Editing a nanobody against a Bacillus manliponensis helicase

The target is a helicase from Bacillus manliponensis, possibly just one domain of it. The binding site is mostly helical, with some strand and loop residues alongside. The binder is a 123-residue nanobody, whose three variable loops are CDR1, CDR2 and CDR3. All structures and binding outcomes here are predictions from modeled complexes, and none is measured.

Target sequence: MENDFTSYASLDLVEHFDFVTIDLQRKFFVVHIVEVKTDKILLKVFINYDEDDVRIEGDTAHYETMDIACLIESLKVTAKLCIENDLCNDEELETFLRS

Starting nanobody: QVQLQESGGGLVQAGGSLRLSCAASGRTDVLYAMGWFRQAPGKEREFVTAISRFSDSTNYADSVKGRFTISRDNAKNTAYLQMNSLKPEDTAVYYCAGVRLPLKRVGESDLYWGQGTQVTVSS

Folding the sequences together gives this model.
């Protein structure tokens, strides 16, 4: 049975994550966390992977410290996948994750 | 690999309450949302609710709004579904589901699934 969810509004994602910059030579990543309902950018996350340096822009006051830490670790795992698999943009990443 | 294990299902009388839990294990660092679907006999699986792993953002199917509440505890990699004011039409197998970061549009094959837990509401 293929992709039944596309025929029904069965799962509404609350946020999605746009890897707007994937720079494999610098190992530098920019990710936008976007609210699905409004298309509003909630956070911008800047990752310098080799320096283990992460900077966040946006209002983090509504997030628990553990939630931010979990977000950062999940984004680092994704960045590592991009580096290890030479994924250079959001479309390549999406295709890889679905394979 | 992510594994999802539901618990808390059972038999309850109409008007009663149940609390479901879904514990995630394995590569939980790839999850960004968790939720529940349900499937009654002879019906298609339907969305019930979802919660962001990173915020308090939630979505509920219209049929459960005001009666069901989803919550999470990231330290335990667990989502909870508090079901109040249960009706016979809530009878179904409830499946926990997890969404892998950073997929934007997800089909059923893009989700991690639990094995399901039976909820039966008698009149």

Residues are numbered sequentially along each chain, without an antibody numbering scheme. Each candidate is made from, and compared with, the template, meaning the best design so far.

1. If you try D110Q in CDR3, what outcome for binding do you anticipate? The prediction is a decline, so the template stands. The binder's Asp110 forms a salt bridge with the target's Arg98, which neutral glutamine cannot reproduce. Losing that charge pair is a plausible cause, although the candidate has no reliable pose in which to check.

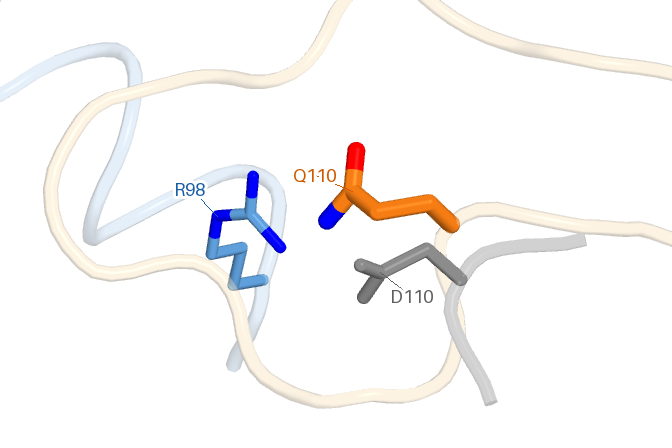
D110Q near the target's Arg98, with the candidate laid onto the template's pose, the old side chain gray, the new one orange and target residues blue. Only one of the repeated predictions is pictured each time, with dashes for its possible hydrogen bonds; the text goes by what most predictions agree on, which may be fewer bonds.

2. Would F54Y in CDR2 and L111V in CDR3 hurt how the binder sticks? Yes, they are predicted to hurt, and neither is kept. The binder's Phe54 rests against the target's Phe17, Cys70 and Leu71, while its Leu111 lies on the target's Leu11. A hydroxyl may be unwelcome in the first nonpolar patch, and valine may fall short of the second. The model cannot place this candidate with confidence, and either edit could be responsible.

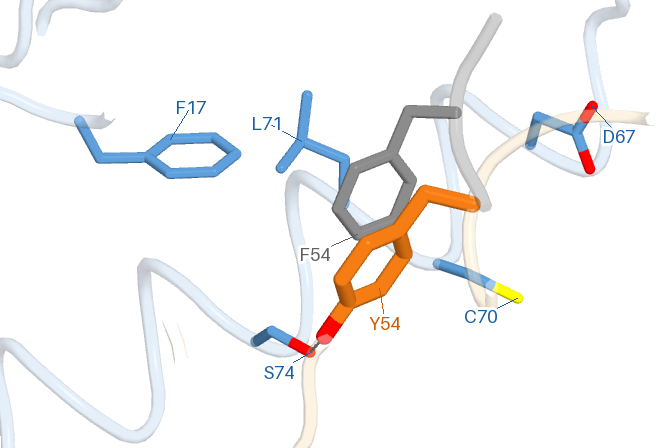
F54Y with the target's Phe17, Asp67, Cys70, Leu71 and Ser74.

3. Does a candidate with L31H in CDR1, plus V99T and G107S in CDR3, bind more tightly than the template? No, it is predicted to bind about as tightly, and the template is unchanged. Binder position 31 goes from grazing the target's Ser74 to making no lasting contact, while the new Ser107 only brushes the target's Tyr8. Both seem peripheral. Threonine at 99 loosens the packing on the target's Leu11, but the binder's Arg53 gains contact with the target's Cys70, so small changes may cancel.

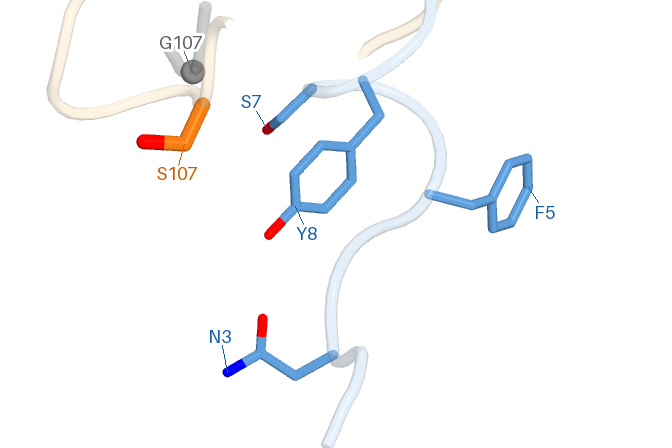
G107S with the target's Asn3, Phe5, Ser7 and Tyr8.

4. Would S52G in CDR2 compromise the binder's hold? Unlikely; the predicted hold tightens, and this candidate becomes the template. The binder's Ser52 hydrogen-bonds to the target's Glu15, whereas glycine merely skims Val14 and Glu15. The gain appears elsewhere: the binder's Tyr32 leaves the target's Leu13, settles against Ser74 and hydrogen-bonds to the backbone of Ser74 and Leu75. Removing a side chain may give the neighboring loops room to reseat.

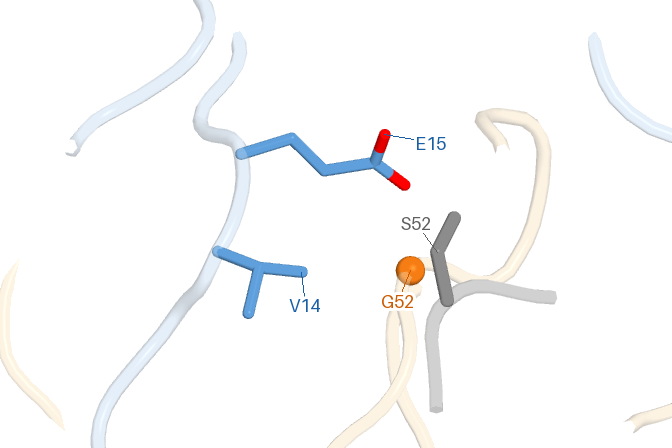
S52G with the target's Val14 and Glu15.

5. If the template acquires I51L in CDR2 and K104R in CDR3, which way does binding move? Downward, most likely, and both edits are dropped. Binder position 51 loses only a marginal touch on the target's Val14. The binder's Lys104, however, forms salt bridges with both Asp18 and Asp90 of the target. Arginine keeps Asp18 and engages His16 but loses Asp90. Its broader charged group may fit less well between the two acids, though this edit is not tested alone.

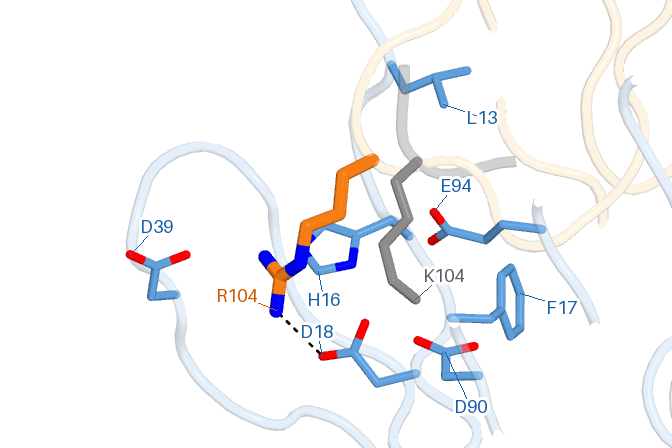
K104R with target residues including His16, Asp18 and Asp90.

6. What would you expect from L101G, R105N and V106P together in CDR3? A large improvement is predicted, and all three enter the template. The local contacts hardly explain it. Glycine at 101 gives up most of leucine's contact with the target's Leu97. Asparagine at 105 keeps the backbone hydrogen bond to the target's Arg98, and proline at 106 keeps both the backbone bond with the target's Leu11 and the packing on Leu13. Glycine allows unusual turns and proline restricts motion, so the loop may adopt its bound shape more readily. No single edit can be credited.

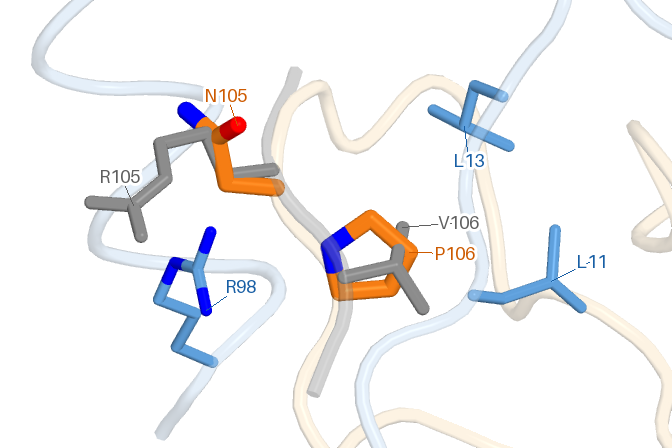
V106P and R105N with the target's Leu11, Leu13 and Arg98.

7. Would Y32T in CDR1 and L111R in CDR3 weaken the binder's grip? Yes, the predicted damage is large, and the template stays. The binder's Tyr32 lies against the target's Phe17, Ser74 and Leu75, with hydrogen bonds to Thr78 and the Ser74 backbone. The much shorter threonine retains only Phe17. Arginine at 111 trades packing on the target's Leu11 for a salt bridge with Asp12. The new charge pair apparently cannot make up for what the two edits remove.

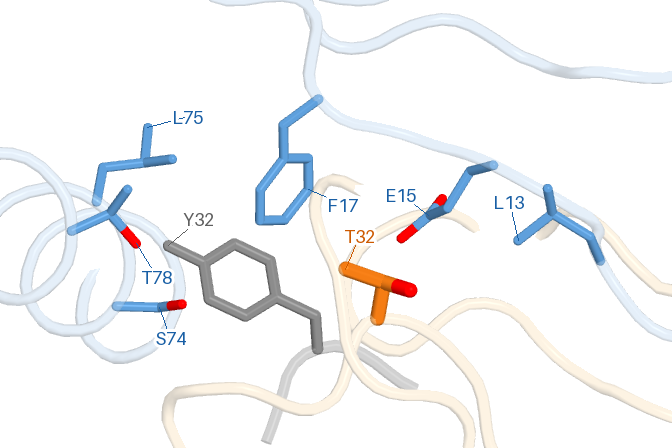
Y32T with target residues including Phe17, Ser74, Leu75 and Thr78.

8. Does the CDR2 candidate R53Y with F54Y bind more tightly than the template? No, far less tightly by prediction, so it is set aside. The binder's Arg53 has only glancing contacts, and tyrosine there holds none steadily. At position 54, tyrosine leaves the target's Phe17, Cys70, Leu71 and Ser74 for Val77, and the whole binder shifts. This is the second decline involving F54Y, which suggests that the patch prefers a purely nonpolar ring, although both candidates carry another edit.

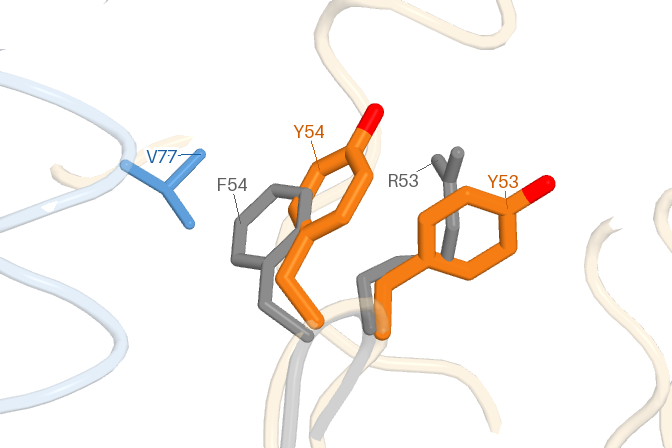
F54Y and R53Y with the target's Val77, the template laid onto the candidate's pose.

9. Are G52Q and F54Q in CDR2, with K104R in CDR3, likely to compromise the hold? Yes, severely in the prediction, and none is carried forward. Glutamine at 52 finds no stable partner. Glutamine at 54 abandons the nonpolar patch and only grazes the target's Glu73 and Val77. Arginine at 104 again pairs with the target's Asp18 but misses Asp90. The binder shifts here too, consistent with its Phe54 acting as an anchor.

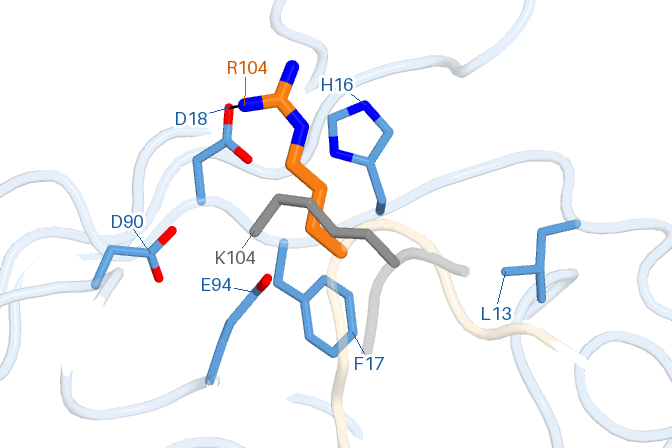
K104R with target residues including His16, Asp18, Asp90 and Glu94.

10. Suppose the template acquires P106W in CDR3: where does binding go? Down, according to the prediction, so proline remains. Tryptophan lies against the target's Leu11 and Leu13, but the backbone hydrogen bond with Leu11 disappears. Since valine and proline both support that bond, a compact residue probably suits this position better than a bulky ring.

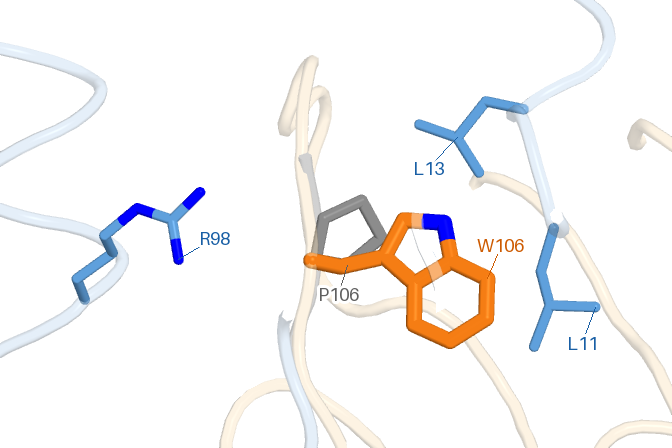
P106W with the target's Leu11, Leu13 and Arg98.

11. What do you anticipate from G35T in CDR1 and A50K in CDR2? A steep decline is predicted, and the template is retained. Threonine at 35, like glycine, scarcely reaches the target's Leu11. Lysine at 50 keeps alanine's contact with Leu11 and adds packing and a hydrogen bond to the backbone of the target's Asp12. Meanwhile the binder's Val99 loses Leu11 and its Phe47 loses Asp12. Added bulk and charge may crowd this close-fitting area.

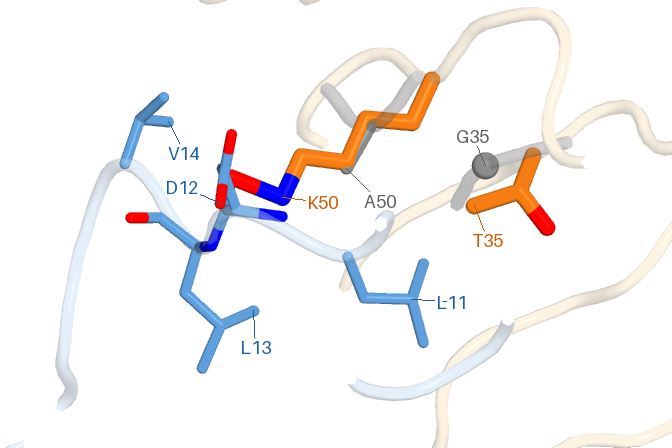
A50K and G35T with the target's Leu11, Asp12, Leu13 and Val14.

12. Would L31I in CDR1, with A50I and N59W in CDR2, hurt binding? Yes, they are predicted to hurt badly, and all are discarded. In the template, the binder's Leu31 grazes the target's Ser74, its Ala50 sits on Leu11, and its Asn59 lightly meets Asp12, Leu13, Val14 and Lys37. Larger residues at 50 and 59 might not fit, but without a trustworthy pose this remains a guess.

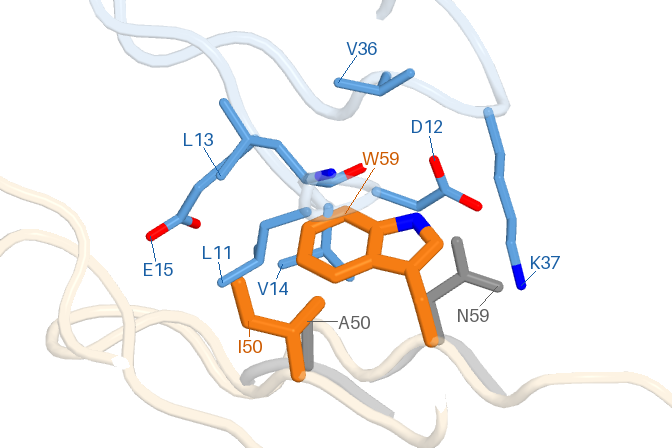
N59W and A50I near the target's Leu11 through Glu15, Val36 and Lys37, with the candidate laid onto the template's pose.

13. Does a candidate with S57K and N59S in CDR2 and D110I in CDR3 hold on more tightly? No, its predicted binding is much weaker, and the template is unchanged. The binder's small Ser57 sits against the target's Val14, where lysine may be too long, while its Asn59 makes only light contacts. Isoleucine at 110 cannot form the salt bridge with the target's Arg98, echoing D110Q. The pose is too uncertain to divide the blame.

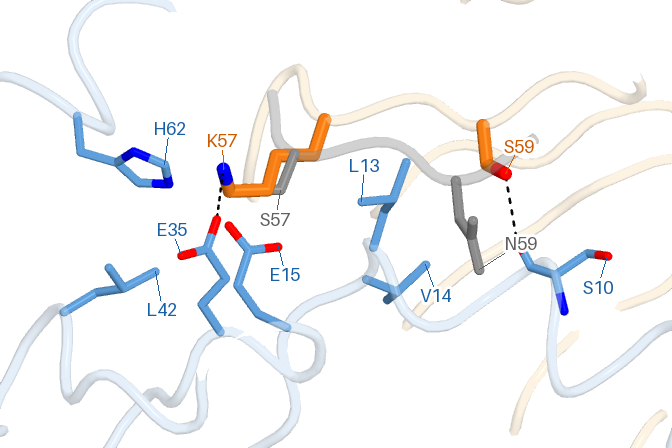
S57K and N59S with target residues including Ser10, Val14, Glu15 and Glu35.

14. Would D29S in CDR1 loosen the hold? Unlikely; the predicted hold stays about the same, and the edit is not adopted. Serine removes the like-charge encounter between the binder's Asp29 and the target's Glu73, but loses contact with Val77. The hydrogen bond to the target's Ser74 survives because it uses the binder's backbone, which may be why the side chain matters little.

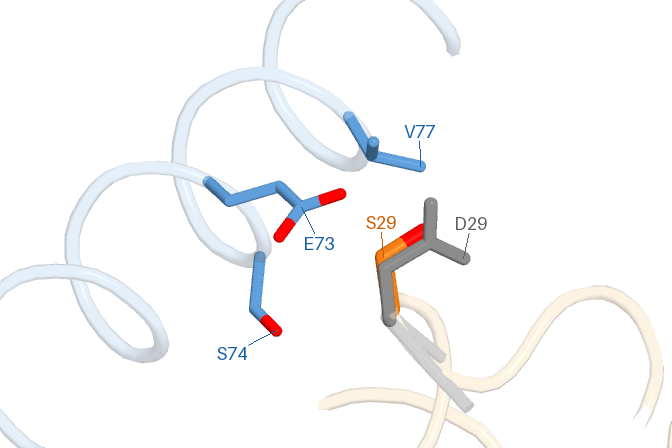
D29S with the target's Glu73, Ser74 and Val77.

15. If the template takes F54V and S57H in CDR2 and P102R in CDR3, which way does binding move? Sharply downward, most likely, so the template stands. The binder's Pro102 nestles among the target's Phe17, Phe19, Thr78 and Leu97, an unpromising place for a long, charged arginine. Valine at 54 lacks phenylalanine's reach, and histidine at 57 adds bulk beside the target's Val14. No dependable pose emerges, and any of these could contribute.

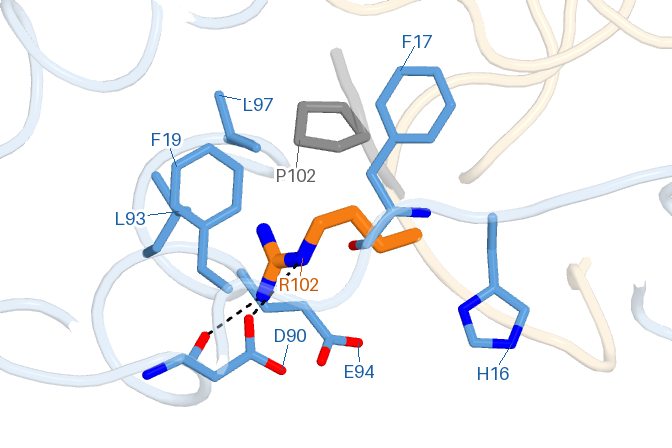
P102R with target residues including Phe17, Phe19, Leu93 and Leu97.

16. What outcome would you expect from A33L in CDR1 with G52S in CDR2? An improvement is predicted, and this candidate becomes the template. The binder's Ala33 hardly reaches the target's Leu13, whereas leucine makes nonpolar contact with Val14. Serine at 52 restores the hydrogen bond to the target's Glu15, and the framework's Phe37 and Phe47 gain contacts with the target's Tyr8, Ser7 and Ser10. Glycine beats serine in candidate 4, so the preference at 52 may depend on its surroundings, or Leu33 may supply the gain.

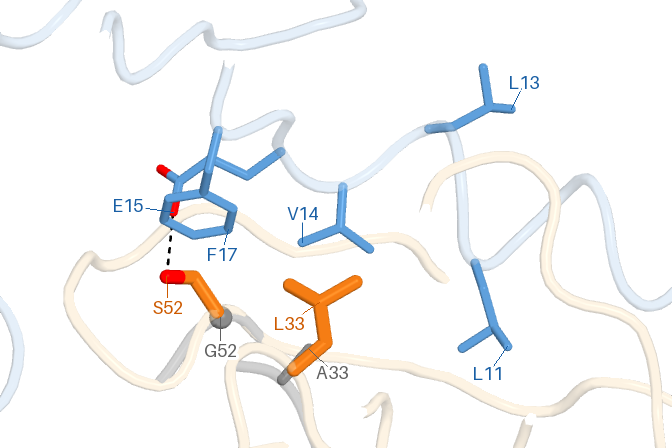
A33L and G52S with target residues including Leu13, Val14 and Glu15.

17. Would S52R in CDR2 hurt how the binder sticks? Yes, a large loss is predicted, and serine stays. The binder's Ser52 sits against the target's Glu15 and hydrogen-bonds to it. Arginine could in principle pair with that acid, but the model finds no convincing placement for the candidate. Glycine and serine both appear in improved designs, while glutamine and arginine appear in much poorer ones, suggesting that space is tight.

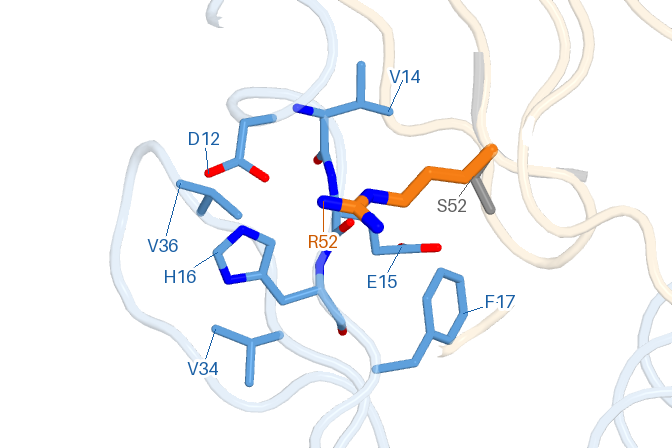
S52R near target residues including Val14, Glu15, His16 and Phe17, with the candidate laid onto the template's pose.

The best design overall is candidate 16. It differs from the start by A33L, L101G, R105N and V106P, with position 52 back at serine. Its predicted binding is far better than the starting nanobody's, and its interface is modeled with confidence.

Final nanobody: QVQLQESGGGLVQAGGSLRLSCAASGRTDVLYLMGWFRQAPGKEREFVTAISRFSDSTNYADSVKGRFTISRDNAKNTAYLQMNSLKPEDTAVYYCAGVRGPLKNPGESDLYWGQGTQVTVSS

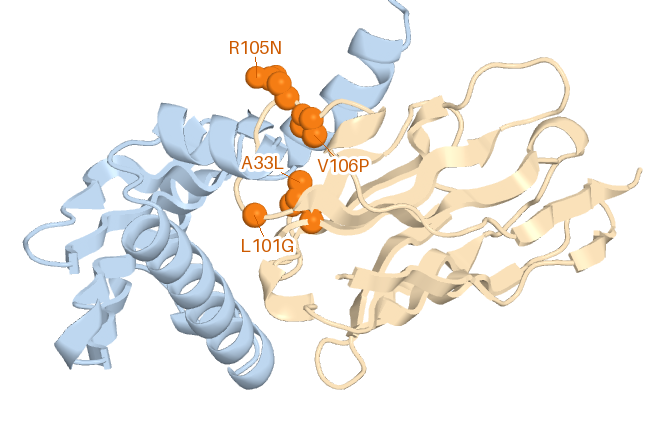
The whole final complex, with the target pale blue, the binder pale orange and the side chains that differ from the start as orange spheres.

The predictions favor a binder that covers this target's nonpolar patches with well-fitted side chains. On the binder, that means Tyr32 for packing and hydrogen bonding around the target's Ser74 and Thr78, Phe54 against the target's Phe17, Cys70 and Leu71, and Pro102 against its Phe17, Phe19 and Leu97. The binder's Leu33 meets the target's Val14, while its Phe37, Phe47, Val99 and Leu111 surround the target's Leu11. Much of this evidence comes from combined edits or from contacts alone.

Two charged binder positions are also favored: lysine at 104 for the target's Asp18 and Asp90, and aspartate at 110 for its Arg98. In CDR3, the predictions prefer Gly101, Asn105 and Pro106 as a set, while binder positions 29, 31 and 107 look more tolerant. They argue against long or bulky residues at binder positions 52 and 106, and probably at 50 and 57, against replacing the aromatic residues at 32 and 54, and against giving up close nonpolar packing for a new charge pair.